Scientist: A phenylalanine sits on one of the helices at this site, with leucines and charged residues nearby. The target is Coenzyme PQQ synthesis D from Desulfocurvibacter africanus, and the binder is a nanobody, numbered sequentially along its chain.

Target sequence: MRLSKRNTVTHPQLSRKEALAYKPVISREVMTERTEAGLVRILYPIAIKPWLAGLAKRLSLKDQKSMLRTLELDAMGSTVWDWLDGHNTVHGLATKLAEHYGLHEREAEVSMSAFLRELGRRGIIGLAR

Starting nanobody: QVQLVESGGGPVEAGGSLRLSCAASGRTFSSYDFAWFRQAPGKEREFLSVLLSSGGPTSIADSVKGRFTMSRDPAKITVYLQMNGLKPEDTAVYYCAARPATFGLRLYHPDAYDDWGQGTQVTVSS

How do they meet?

Colleague: None of these binders has been made or tested, so every structure and binding effect is a prediction. The nanobody uses its CDR3 loop. Its Phe103 and Leu105 rest against that phenylalanine, the target's Phe115, while its Gly104 and Arg106 make backbone hydrogen bonds at the target's Asp74 and Glu72. Its Asp111 and Asp114 pair with target arginines.

Scientist: What happens with G104A and D111E in the nanobody?

Colleague: Predicted affinity decreases sharply. Gly104 originally hydrogen-bonds to the target's Asp74, and Asp111 forms a salt bridge with the target's Arg69. The mutant has no reliable pose, and this pair alone cannot show which mutation matters.

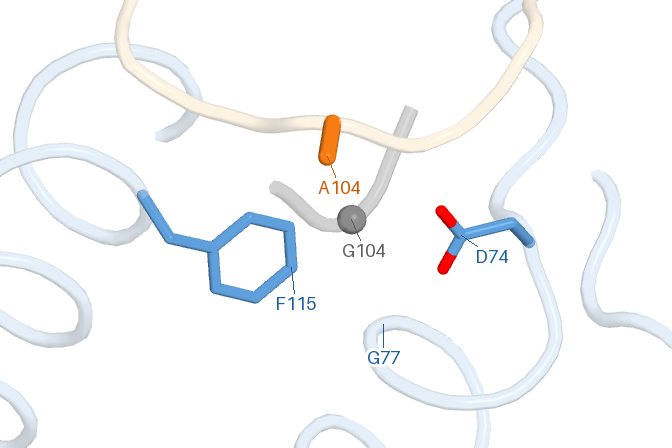
G104A laid onto the earlier pose near target Asp74, Gly77 and Phe115, with the old side chain gray, the new one orange and the target blue. Throughout, dashed lines are the polar contacts of just the one model drawn; the discussion ignores those that don't recur across predictions.

Scientist: And G104A by itself?

Colleague: Computed binding again goes far down, so this mutation is sufficient. Its new contacts are uncertain, but with the backbone so close to the target's Asp74, there may be no room for even a methyl group.

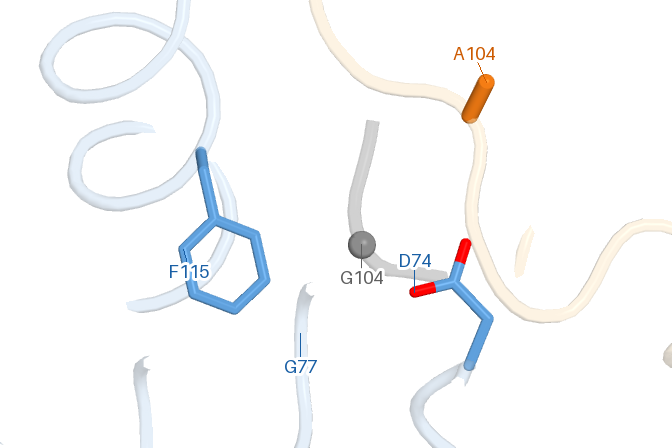
G104A laid onto the earlier pose beside target Asp74, Gly77 and Phe115.

Scientist: How about G104P with R106H?

Colleague: There is a large decrease in predicted affinity, and no dependable pose. Proline lacks glycine's backbone NH. Histidine is shorter than Arg106 and mostly neutral, a poor substitute in the salt bridge to the target's Glu72. Either could contribute.

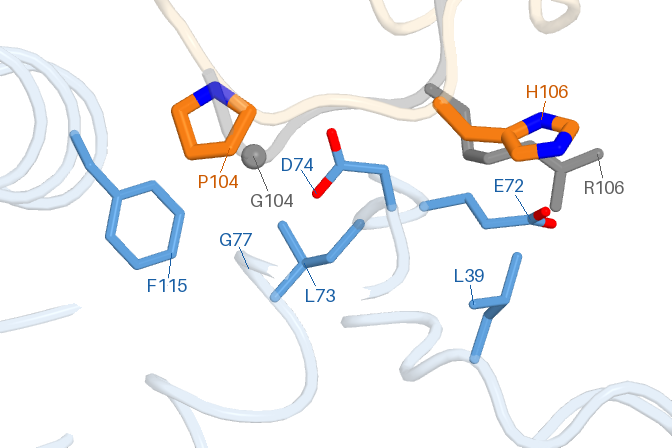
R106H and G104P with target Leu39, Glu72, Leu73 and Asp74.

Scientist: Suppose R106H comes with L105Y instead.

Colleague: Computed binding goes down. The starting Leu105 touches the target's Leu71 and Phe115, and Arg106 lies along its Leu39 and residues 72 to 74. The mutant cannot be placed with confidence. A hydroxyl in greasy surroundings or the loss of arginine might be responsible.

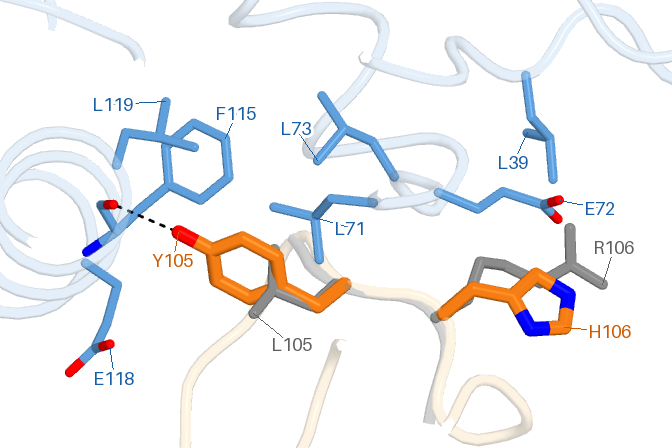
L105Y and R106H with target Leu71, Glu72, Leu73 and Phe115.

Scientist: What do T102V and F103P do?

Colleague: Predicted affinity increases greatly, making this the best design so far. Thr102 only grazes the target's helix, whereas valine, with a methyl in place of the hydroxyl, sits against its Ala114 and Glu118. Pro103 keeps the target's Met76 and Ser111 but gives up the ring's contacts with Val80, Leu97 and Phe115. The nanobody's Gly104 also loses its bond to the Asp74 side chain, keeping the one to the backbone. Better packing at 102 or a stiffer loop may outweigh those losses, but the mutations share the credit.

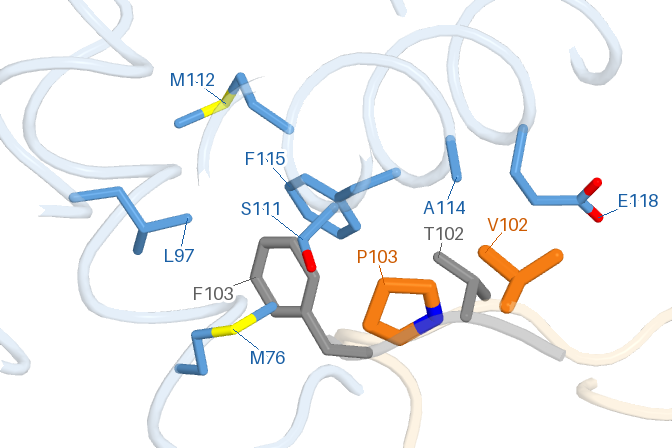
F103P and T102V with target Met76, Ser111, Ala114, Phe115 and Glu118.

Scientist: With both carried forward, what about L105P?

Colleague: Computed binding goes down steeply, leaving no trustworthy pose. Leu105 now leans only on the target's Leu71. Proline would shorten that reach and could distort the backbone between the nanobody's hydrogen-bonding residues 104 and 106.

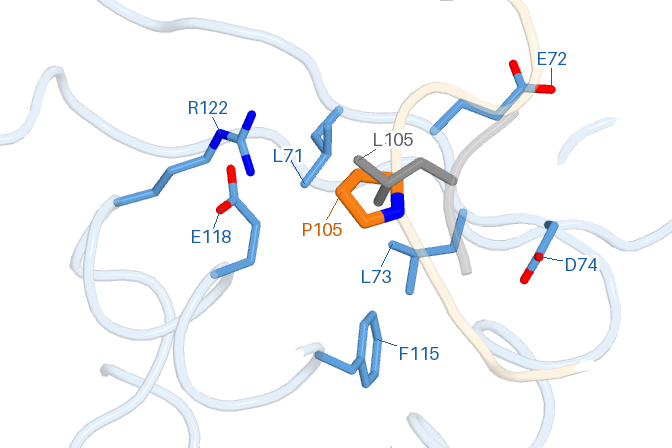
L105P with target Leu71, Glu72, Leu73 and Asp74.

Scientist: And G104L?

Colleague: A large drop in predicted affinity follows. Glycine's backbone bond to the target's Asp74 gives way to an uncertain placement. As with alanine, a side chain here probably crowds the target or disfavors the loop's shape.

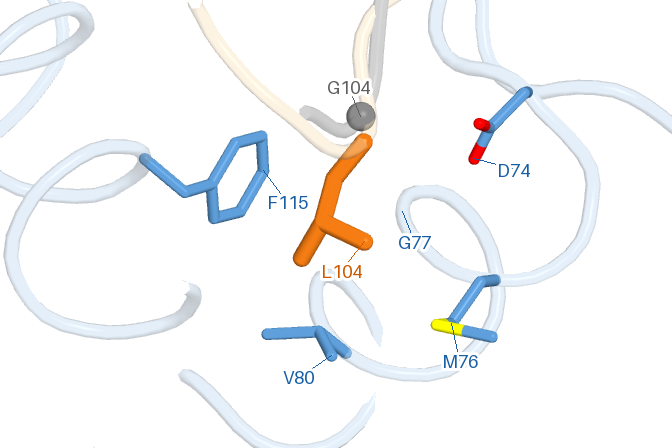
G104L with target Asp74, Met76, Gly77 and Phe115.

Scientist: How does L105R with D111E fare?

Colleague: Computed binding goes a long way down, with the pose unresolved. Arginine brings a charge where leucine meets the target's nonpolar Leu71. Asp111 hydrogen-bonds to the target's Thr70 and Arg122 in the best design so far, and the longer glutamate may not fit that geometry. Their effects cannot be separated.

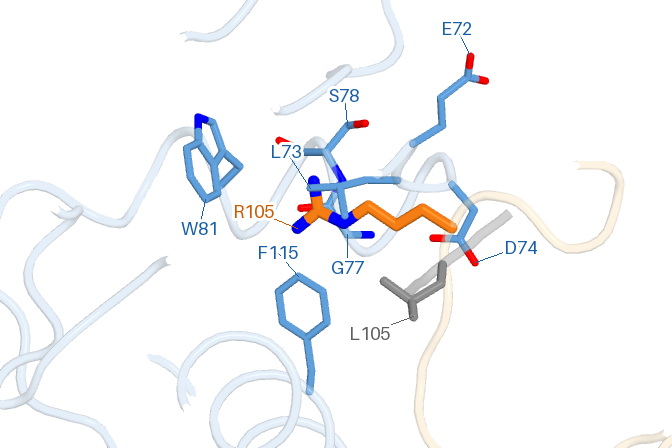
L105R laid onto the earlier pose near target Leu73, Asp74 and Phe115.

Scientist: What if L105R is paired with P103Q?

Colleague: Predicted affinity decreases heavily here too. Pro103's contacts with the target's Met76 and Ser111, and Leu105's with its Leu71, have no credible replacements. Both new side chains are flexible and polar, which plausibly suits this largely hydrophobic surface poorly.

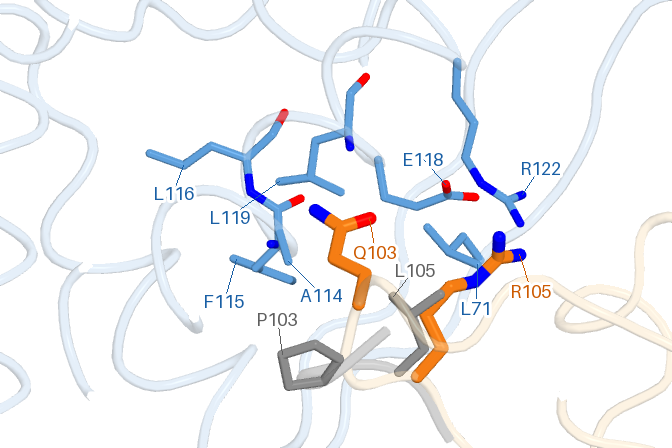
L105R and P103Q laid onto the earlier pose near target Leu71, Phe115 and Leu119.

Scientist: What does P103S do alone?

Colleague: It sends computed binding far down, and the pose becomes doubtful. Serine offers less nonpolar surface to the target's Met76 and frees the backbone. So proline matters in this loop, perhaps for both reasons.

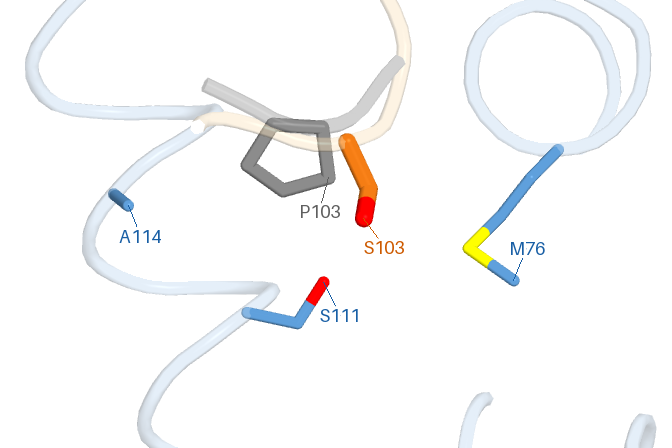
P103S with target Met76, Ser111 and Ala114.

Scientist: And L105F?

Colleague: Predicted affinity increases, and this mutant becomes the best design so far. Where leucine reaches just the target's Leu71, phenylalanine also meets Leu73, Phe115, Glu118 and Leu119. The ring seems to fill a hydrophobic hollow between strand and helix. That gain comes despite the nanobody's Val102 losing contact with Glu118, and its His109 with Glu72.

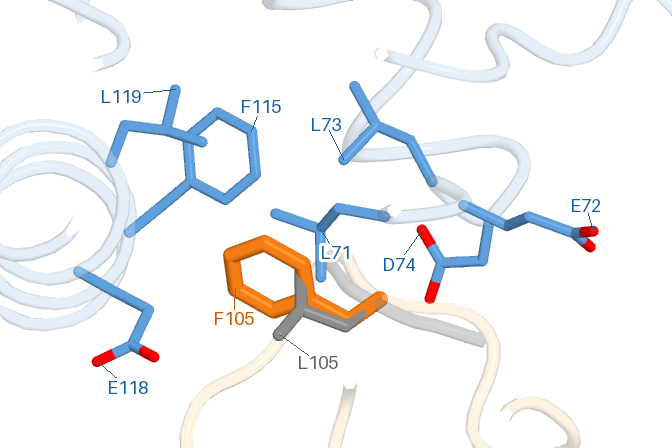
L105F with target Leu71, Leu73, Phe115, Glu118 and Leu119.

Scientist: Keeping Phe105, what about G104R and D111S?

Colleague: Computed binding goes down markedly. The nanobody adopts a different pose, where Arg104 merely brushes the target's Asp74 and Phe115 and glycine's backbone bond is gone. Ser111 of the nanobody holds nothing steadily, whereas aspartate engages the target's Arg69, Thr70 and Arg122. Both anchors are lost together.

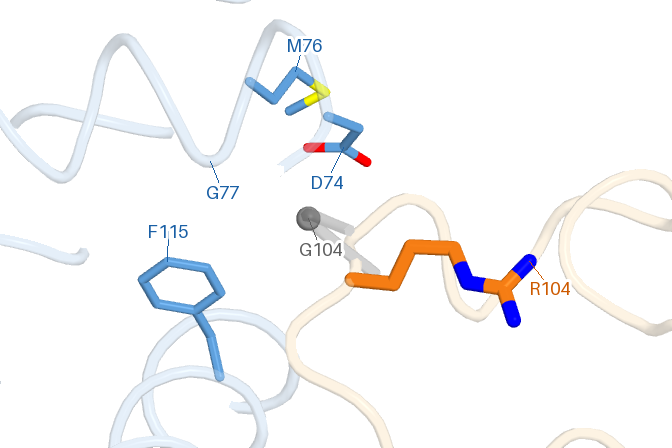
G104R with target Asp74, Met76, Gly77 and Phe115.

Scientist: And G104R with D111Y?

Colleague: The decrease in predicted affinity is again large, this time without a convincing pose. Tyrosine cannot replace the salt bridge to the target's Arg69, and arginine may crowd the approach to its Asp74. With 104 changed too, the cost at 111 is unknown.

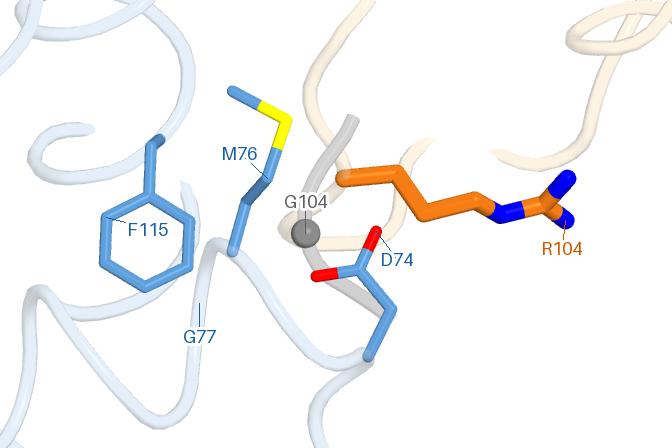
G104R beside target Asp74, Gly77 and Phe115.

Scientist: What comes of A112H?

Colleague: Computed binding goes down. Alanine has only a fleeting contact with the target's Arg122, while histidine lies against its Leu71 and Glu72 and hydrogen-bonds to the Glu72 backbone. Those added contacts do not explain the decrease.

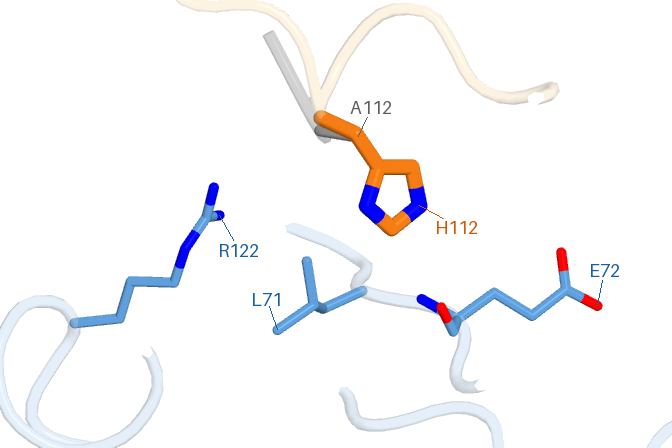
A112H with target Leu71, Glu72 and Arg122.

Scientist: How about R106W and H109S?

Colleague: Predicted affinity decreases by a wide margin, and no firm pose emerges. Arg106 runs along the target's strand, bonded backbone to backbone with Glu72, and His109 rests on the target's Thr70. Rigid tryptophan may not follow that path, and serine may be too short, though neither is examined alone.

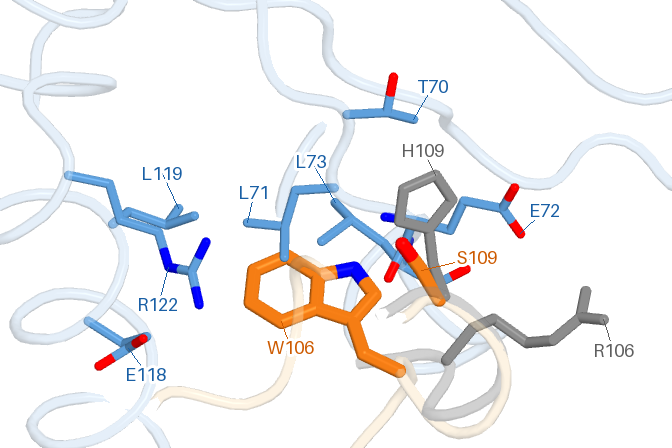
R106W and H109S laid onto the earlier pose near target Thr70, Leu71, Glu72 and Leu73.

Scientist: And P103T with D114E?

Colleague: Down goes computed binding, substantially, with the placement uncertain. Threonine, like serine, lacks the ring that meets the target's Met76 and Ser111. The nanobody's Asp114 pairs with the target's Arg121 but also lies near its negative Glu118, and a longer acid could shift that balance. Losing proline might account for the result by itself.

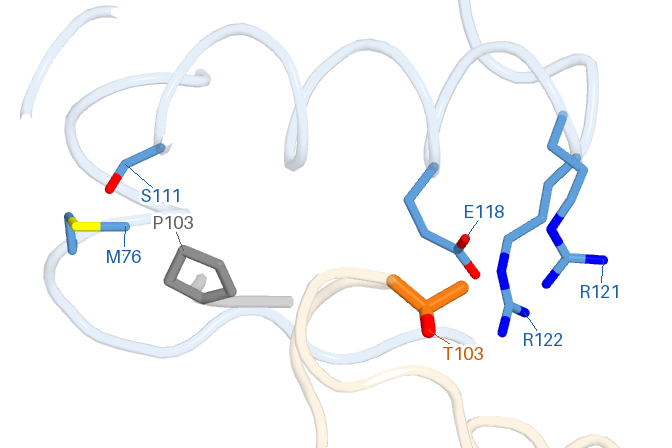
P103T laid onto the earlier pose, with target Met76, Ser111 and Glu118.

Scientist: What about P103L and F105Y?

Colleague: This mutant shows a steep decrease in predicted affinity and has no reliable pose. Leucine stays nonpolar for the target's Met76 but lacks proline's constraint. Tyrosine adds a hydroxyl to a ring surrounded by the target's leucines and Phe115. Either change could be costly.

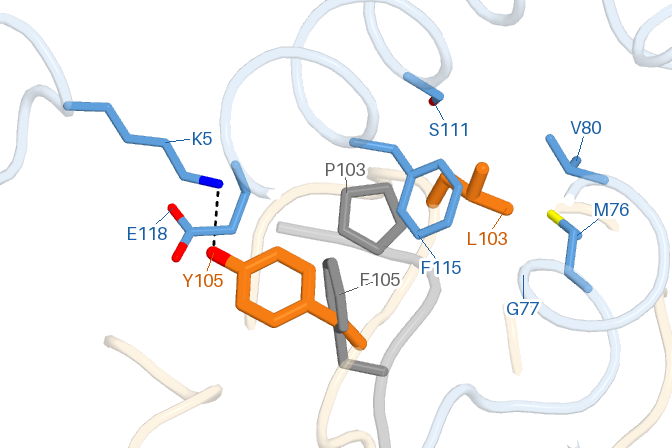
F105Y and P103L with target Met76, Ser111, Phe115 and Glu118.

Scientist: And V102I with A112L?

Colleague: Computed binding goes up, giving a new best design so far. Isoleucine keeps valine's contact with the target's Ala114 and regains Glu118. Leu112 reaches the target's Leu71, and its backbone hydrogen-bonds to Arg122, which alanine hardly touches. The nanobody's Pro103 loses contact with the target's Ser111. Extra nonpolar surface probably helps, though neither mutation can claim the gain alone.

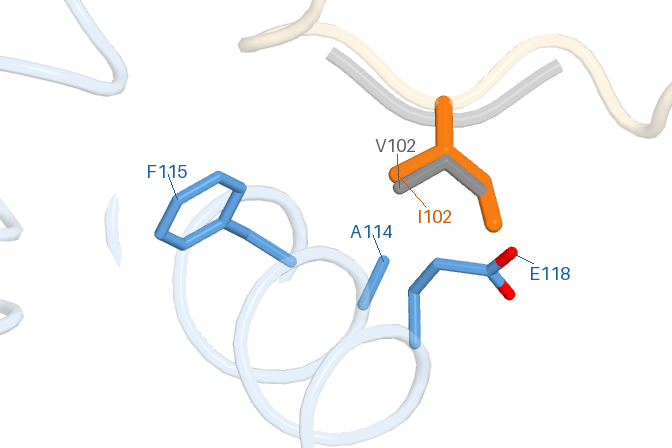
V102I with target Ala114, Phe115 and Glu118.

Scientist: Which design comes out best overall?

Colleague: That one, carrying T102I, F103P, L105F and A112L. Its predicted affinity is far above the start's, and its modelled interface is confident.

Final nanobody: QVQLVESGGGPVEAGGSLRLSCAASGRTFSSYDFAWFRQAPGKEREFLSVLLSSGGPTSIADSVKGRFTMSRDPAKITVYLQMNGLKPEDTAVYYCAARPAIPGFRLYHPDLYDDWGQGTQVTVSS

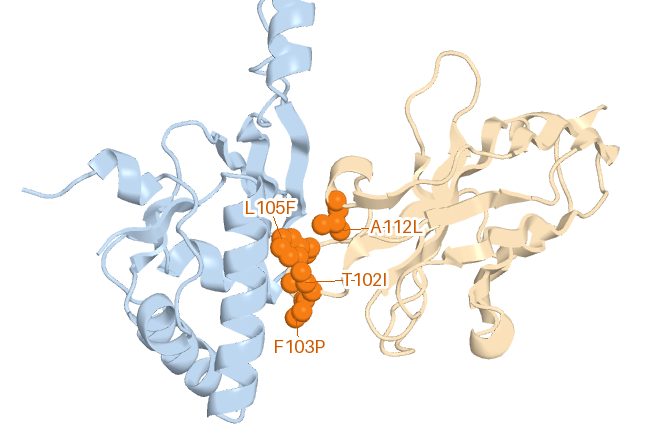
The final complex, with the target pale blue, the nanobody pale orange and side chains that differ from the start as orange spheres.

Scientist: So what does this target want from a binder?

Colleague: The predictions favor a CDR3 that combines hydrophobic packing with close backbone pairing. Phenylalanine at 105 fills the space among the target's Leu71, Leu73, Phe115 and Leu119. Glycine at 104 bonds to the target's Asp74, and proline at 103 rests on its Met76. Aliphatic side chains at 102 and 112 appear to suit the target's Ala114 and Leu71, though that evidence comes from paired mutations.

Around this core, the favored design keeps Arg106 along the target's Glu72, His109 on its Thr70, Asp111 at its Arg69, and Asp114 at its Arg121 and Arg122. These are only ever changed alongside something else, so their individual importance is less certain.

The predictions argue most clearly against a side chain at 104, serine at 103, proline at 105 and histidine at 112. Arginine and tyrosine at 105 also look unfavorable, although each appears only in double mutants.